The target was a DUF3010 family protein from Pseudomonadota.

Target sequence: MVVLGVEFSASDMNYVAIRSDGNSYEIMTSNRMTLGGTRDRNALVAFQDAVKAVLNDVDPDILAIKGKPESGKMQAGAASLKMEAILLANTPCAADFVSGQRINQTDDEAPSLYAYLQPALRAAIAAFRREIG

Starting nanobody, numbered sequentially along the chain: EVQVVESGGGLVQPGGSLRLSCAASGFPSDTKILLMGWYRQAPGNQHERVAIIYRDGITNYPDSVKGRFTISRDNAKNTGYLQMNSLKSEDTAVYYCATLSSRPGQRLEKYWGQGTQVTVSS

The two are predicted to dock like this:
């Protein structure tokens, strides 16, 4: 089963794709992409094209996104919400929102990944474990 | 509209065998069934996973049933099977079938059957 884990941070989409059989997982791909502007048509289209390319390459069964509040004191910024909207509008599969608490309780780490990709990895692992649990 | 229905439970002596069936129907045409699983619950306990089969045919079992239980799937009929051999009194529980479904742009949906009783008693 293939899970694409995603964490939005400021103007970046951090992502990690894993393949798992329930006992172990392997990392298929990982990277960061940036939204160049929140009200710039060319930036939005470029981000969408990059998202489509990743989705086509990974072909995920589940999209696991670190949840962010859409209102209140902990509200996600405009760039994050717009990146999330573009991702959801283009997803070929179901989406699962993973709370920051569940991500923090997931102690898995991949030494080969940069630190800023670990939350996306943990989102994918947490989503997978919940569905098979 | 989605229905998951188990059958094949019953009373059996220790060392006996049972085969459970899970019929899944009523899914929209754009639905991908990612996995089918068997879970069990004895009175006073939380449910426990006993077998999963993924869309690609890969299987997963906990140590408590590995080598005794075999899950299989007929994707054409959306039907799953659990062959339970060398049954023990500890296997006494209600057995539930569950399916995990994915549709583009939708939430993940998990559908549970009503359960079938398995009783292992001498």

All structures and binding changes described here were computed by a model, not measured.

## Trial 1: Y54F and I58G

Together, the CDR2 swaps Y54F and I58G strengthened predicted binding. The binder's Tyr54 had rested against target Met1, Asp21 and Phe128 and hydrogen-bonded to the Asp21 backbone. Phe54 gave up that bond but kept the packing and also reached target Ile132, suggesting that the ring mattered more than the hydroxyl. Gly58 lost only a glancing contact with target Asp21. Neither swap was tested alone, and both entered the reference, the best design so far.

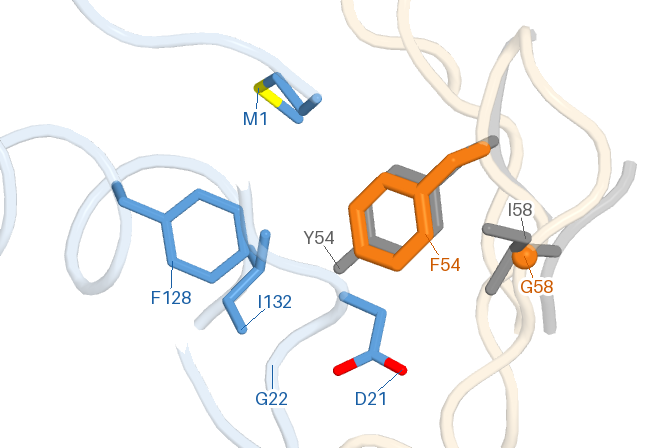
Y54F and I58G, with old side chains in gray, new in orange, and target Met1, Asp21, Gly22, Phe128 and Ile132 in blue. Here and below, any dashes link polar atoms that lie close in one sampled model; the description keeps to bonds found in a majority of the models.

## Trial 2: N60I and Q106E

The variant with N60I in CDR2 and Q106E in CDR3 was predicted to engage the target less strongly than the reference did. The binder's Asn60 had hydrogen-bonded to target Asn23 and the Asp21 backbone, whereas Ile60 only leaned on target Gly22. Binder Glu106 and Arg49 gained bonds to the backbones of target Ala95 and Ile132, respectively, but apparently these did not compensate. The pair was dropped.

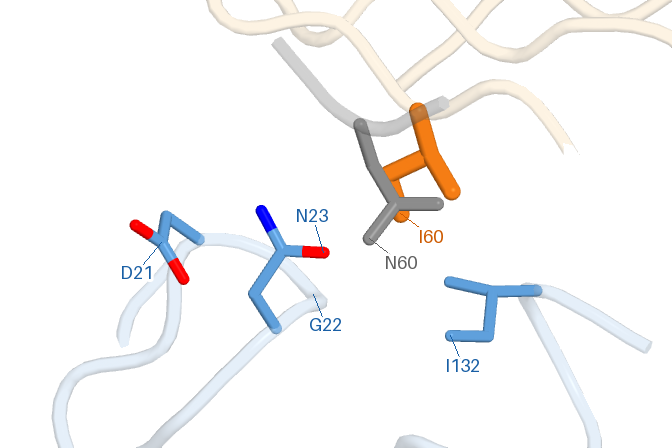
N60I beside target Asp21, Gly22, Asn23 and Ile132.

## Trial 3: L35F, D56G, L100I and L108F

When introduced together, L35F, D56G, L100I and L108F severely impaired modelled binding. In the reference, binder Leu35 in CDR1 met target Met1, while in CDR3 Leu100 met target Glu131 and Leu108 lay among target Ile62, Ala94, Asp96 and Glu131. Binder Asp56 hardly reached the target. Bulkier or differently branched side chains may have fitted poorly, but the variant could not be placed reliably enough to tell. The reference stood.

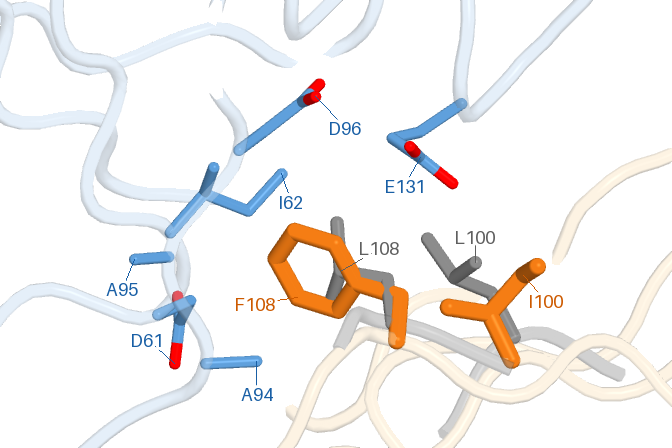
L108F and L100I near target Ile62, Ala94, Asp96 and Glu131.

## Trial 4: D56G and N60I

For D56G with N60I, the prediction was improved binding relative to the reference. Binder Ile60 again gave up asparagine's hydrogen bonds, but this time it nestled against target Gly22, Asn23 and Ile132. Binder Phe54 added target Gly22. In the framework, Arg49 bonded to the backbone of target Ile132, and Tyr39 moved its bond from there to target Gly133.

Binder Gly56 made no lasting contact, although its flexibility may have let CDR2 settle more closely. Set beside trial 2, this suggested that the value of N60I depended on the accompanying swap. Both were carried forward.

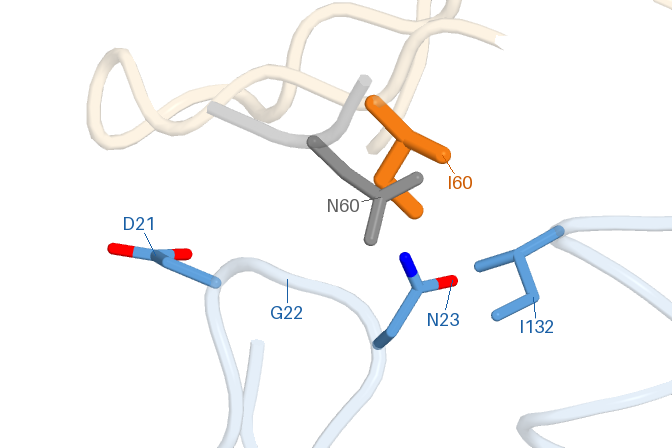
N60I with target Asp21, Gly22, Asn23 and Ile132.

## Trial 5: L35D and G58N

L35D with G58N greatly weakened predicted binding. Binder Leu35 had lain against target Met1, while Asp35 put a negative charge near target Glu131. Lost hydrophobic contact and charge repulsion were plausible causes. Binder Asn58 gained a hydrogen bond to the backbone of target Asp21, but Phe54 and Ile60 in the same loop lost touch with target Asp21 and Asn23, respectively. Neither swap was kept.

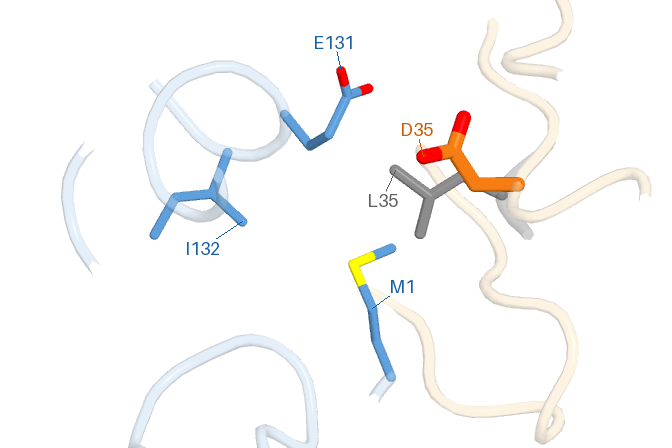
L35D beside target Met1, Glu131 and Ile132.

## Trial 6: L34K and I60H

The L34K and I60H variant was computed to engage the target far less strongly than the reference did, and was discarded. Binder Leu34 in CDR1 had sat against target Met1, Asp61 and Ile62, and binder Ile60 against target Gly22, Asn23 and Ile132. No dependable arrangement emerged for the variant. Charged or polar replacements probably suited these partly hydrophobic surfaces poorly, even with an aspartate available to the lysine.

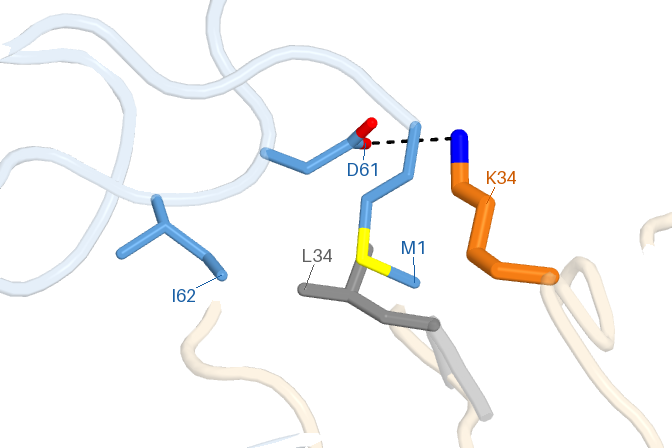
L34K beside target Met1, Asp61 and Ile62.

## Trial 7: F54S and G56Y

Placed in this binder, F54S and G56Y sharply impaired predicted binding. The model found no trustworthy placement, so the new contacts were unknown. Serine was probably too small to replace the binder's Phe54 ring among target Met1, Asp21, Gly22, Phe128 and Ile132. Tyrosine at binder position 56 also put bulk where a flexible glycine had been. The reference was retained.

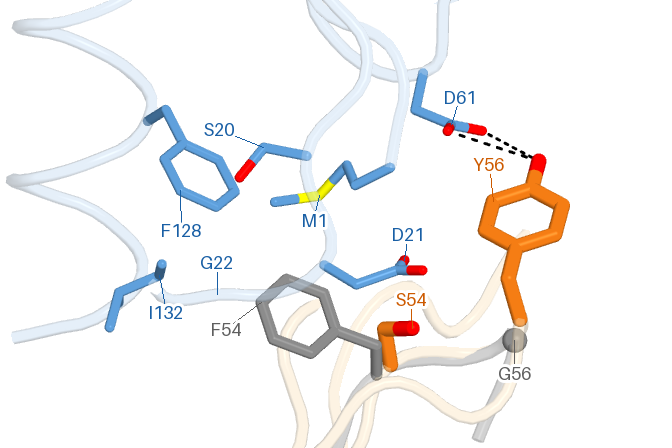
F54S and G56Y near target Met1, Asp21, Gly22, Phe128 and Ile132.

## Trial 8: L34Y, L35H, I60Q and S102R

For L34Y, L35H, I60Q and S102R, the computed verdict was much weaker binding than the reference. Binder Ser102 in CDR3 had hydrogen-bonded to the backbones of target Asp61 and Ala94, a close fit that a long arginine would be unlikely to reproduce. The other swaps replaced aliphatic contact residues with larger or more polar ones. The complex was too uncertain to single out a cause, and all were rejected.

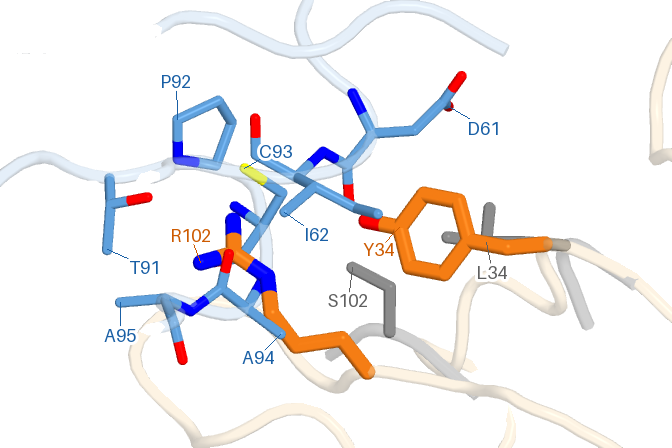
S102R and L34Y, overlaid on the earlier design's pose, near target Asp61, Ile62, Pro92 and Ala94.

## Trial 9: L100R and R103V

The CDR3 swaps L100R and R103V weakened modelled binding by a wide margin. Binder Arg100 kept leucine's contact with target Glu131 and added a salt bridge to it. However, binder Val103 lost the backbone hydrogen bond that arginine had made with target Ala94, and binder Gly105 and Gln106 lost theirs with target Cys93 and Ala95. That backbone pairing seemed to be worth more than the new charge pair. The reference stayed.

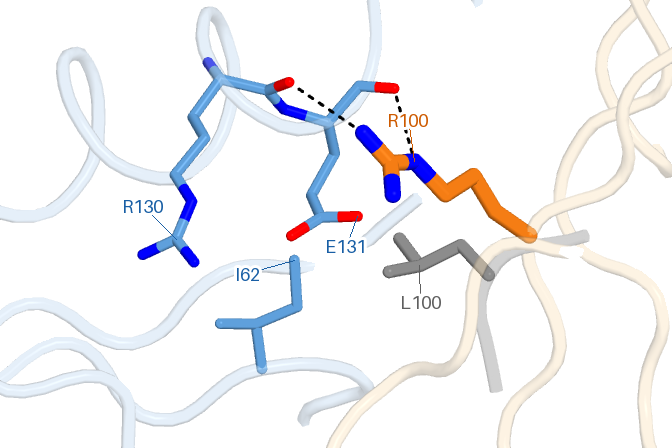
L100R beside target Ile62, Arg130 and Glu131.

## Trial 10: L34R, F54R, S102M and R103L

The variant carrying L34R, F54R, S102M and R103L was expected to bind far less strongly than the reference, and was set aside. It had no reliable position on the target. Arginines replaced the binder's hydrophobic Leu34 and Phe54 around target Met1, and methionine removed the hydroxyl of binder Ser102. Any of these could have hurt, as could the change at binder position 103, whose backbone had paired with target Ala94.

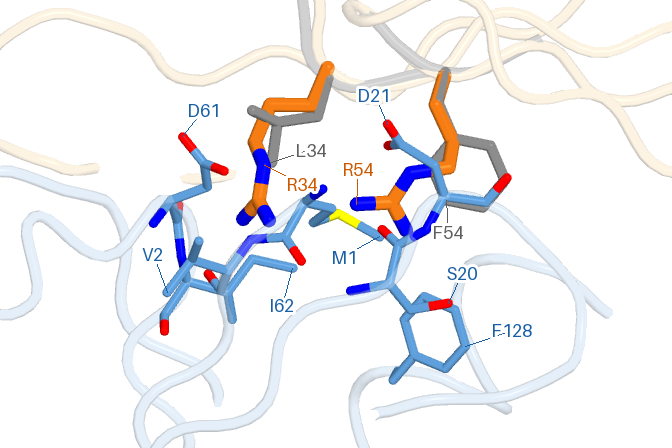
F54R and L34R, overlaid on the earlier design's pose, near target Met1, Asp21, Asp61, Ile62 and Phe128.

## Trial 11: G58V and L108F

Introducing G58V and L108F heavily impaired predicted binding and left the geometry unresolved. As in trial 3, phenylalanine may have been too bulky for binder Leu108's place by target Ile62 and Ala94. Alternatively, valine may have restricted CDR2 at Gly58, which had only brushed target Asp21. Neither swap went forward.

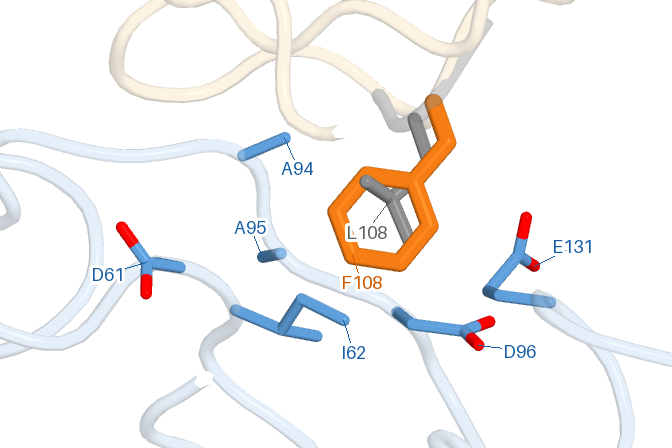
L108F among target Ile62, Ala94, Asp96 and Glu131.

## Trial 12: I60Y and P104A

For I60Y with P104A, predicted binding fell far below that of the reference, which was kept. Binder Tyr60 still touched target Gly22 but no longer Asn23 or Ile132. In CDR3, Pro104 had rested on target Pro92, which the smaller alanine merely grazed. Binder Leu35 also lost target Met1, so looser packing across all three loops was a likely explanation.

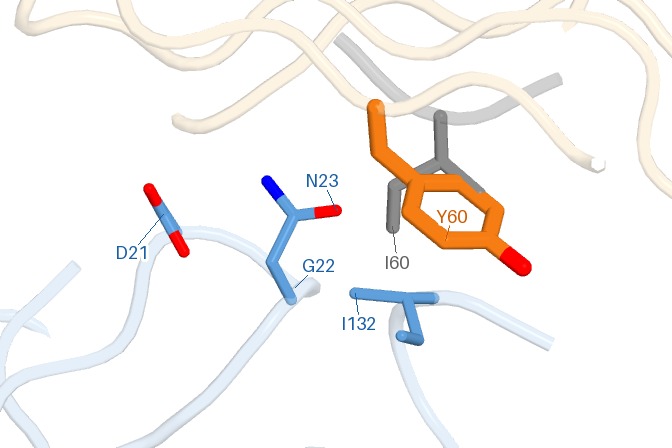
I60Y beside target Asp21, Gly22, Asn23 and Ile132.

## Trial 13: I33V, Q106E, R107E and K110R

Together, I33V, Q106E, R107E and K110R strengthened computed binding. In CDR3, Lys110 had scarcely reached target Glu131, whereas Arg110 formed a salt bridge with it and a hydrogen bond to its backbone. Arginine's broad charged group suits such double duty.

Binder Glu106 preserved the backbone bond with target Ala95, binder Glu107 gave up arginine's contact with target Phe97, and position 33 in CDR1 stayed off the interface. Binder Leu35 additionally reached target Ile132. The new arginine looked the likeliest contributor, though it was not isolated. All four swaps joined the reference.

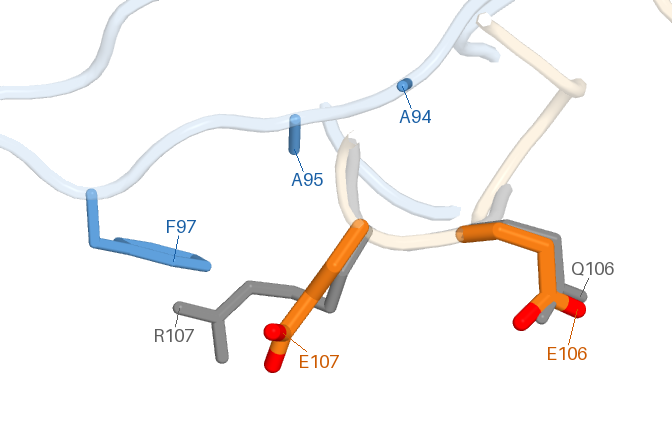
Q106E and R107E beside target Ala94, Ala95 and Phe97.

## Trial 14: F54L and R110K

The F54L and R110K variant engaged the target less strongly in the model than the reference did. Binder Leu54 held on to target Asp21 and Phe128 but lost Met1, Gly22 and Ile132, suggesting that hydrophobicity without the ring's reach was insufficient. Restoring binder Lys110 also removed the salt bridge and hydrogen bond to target Glu131. Either loss could have explained the result, and the pair was dropped.

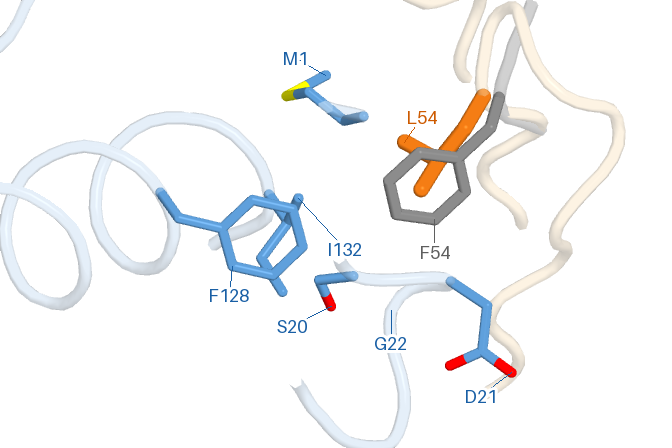
F54L among target Met1, Asp21, Gly22, Phe128 and Ile132.

## Trial 15: I60N, P104L, G105T and L108Y

When combined, I60N, P104L, G105T and L108Y greatly impaired predicted binding. Binder Asn60 hydrogen-bonded to the target backbone at Asp21 and Gly22, and binder Tyr108 did so at Asp61 and Ala94. Yet the tyrosine lost leucine's contacts with target Asp96 and Glu131, while binder Leu104 and Thr105 came away from target Pro92 and Cys93. New hydrogen bonds apparently could not make up for a poorly seated CDR3. The reference was unchanged.

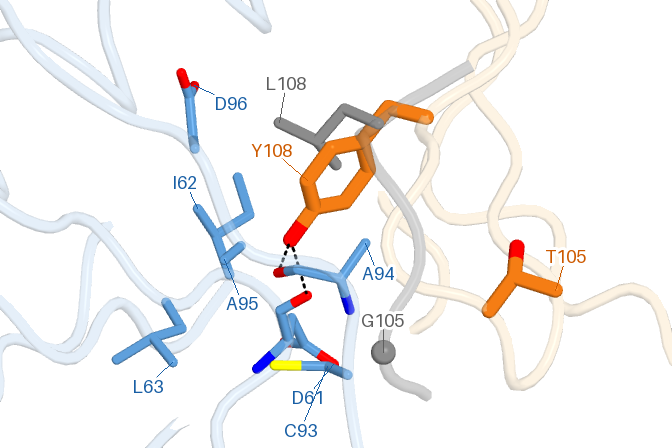
L108Y and G105T near target Asp61, Ile62, Cys93, Ala94 and Asp96.

## Trial 16: S102V and E107S

For S102V with E107S, the prediction was much weaker binding than the reference. Lacking a hydroxyl, binder Val102 lost the bonds to the backbones of target Asp61 and Ala94. Binder Leu34, Leu35 and Ile60 also lost some packing. Binder position 107 touched the target only lightly before and after, making the loss of Ser102 the more plausible cause. Neither swap was adopted.

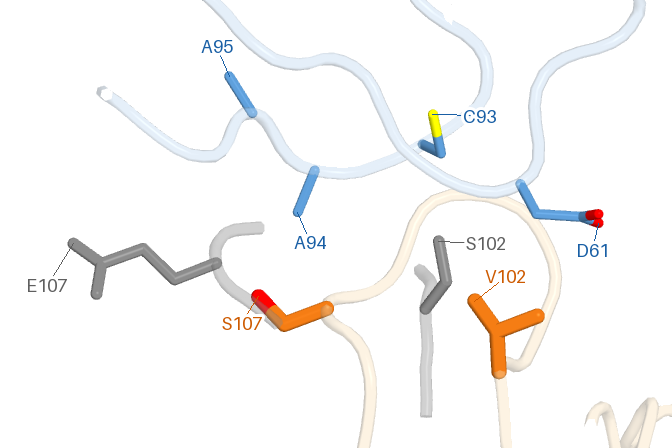
S102V and E107S beside target Asp61, Cys93, Ala94 and Ala95.

## The resulting design

The best design came from trial 13 and was predicted to bind far better than the start. It carried I33V, Y54F, D56G, I58G, N60I, Q106E, R107E and K110R.

Final sequence: EVQVVESGGGLVQPGGSLRLSCAASGFPSDTKVLLMGWYRQAPGNQHERVAIIFRGGGTIYPDSVKGRFTISRDNAKNTGYLQMNSLKSEDTAVYYCATLSSRPGEELERYWGQGTQVTVSS

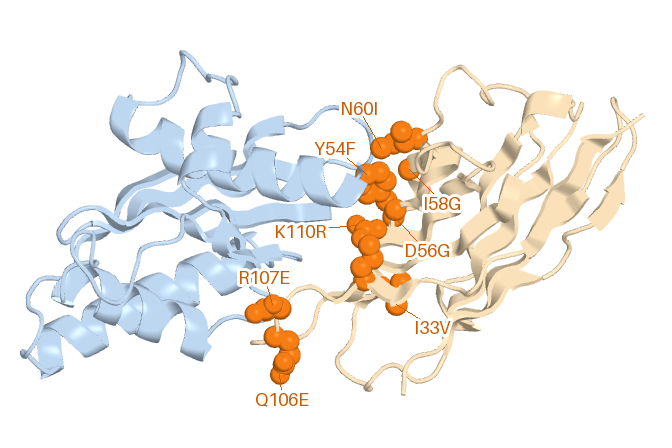
The whole final complex, with the target in pale blue, the binder in pale orange and side chains that differ from the start as orange spheres.

Because swaps always came in groups, preferences at single positions remained inferences. The predictions favored a hydrophobic binder surface around target Met1, Ile62, Phe128 and Ile132, built from Leu34, Leu35, Ile52, an aromatic Phe54 and Ile60, with glycines at 56 and 58.

In CDR3, they favored a small hydrogen-bonding serine at 102, proline at 104, glycine at 105 and leucines at 100 and 108, with the loop's backbone paired to target Cys93 through Ala95. Binder Arg110 suited target Glu131.

Designs fared worse in the model when they put charges in place of the hydrophobic residues, shrank position 54, enlarged position 108 or removed the hydroxyl at 102. Above all, the predictions favored preserving close packing and the CDR3 backbone pairing over adding a salt bridge or hydrogen bond at their expense.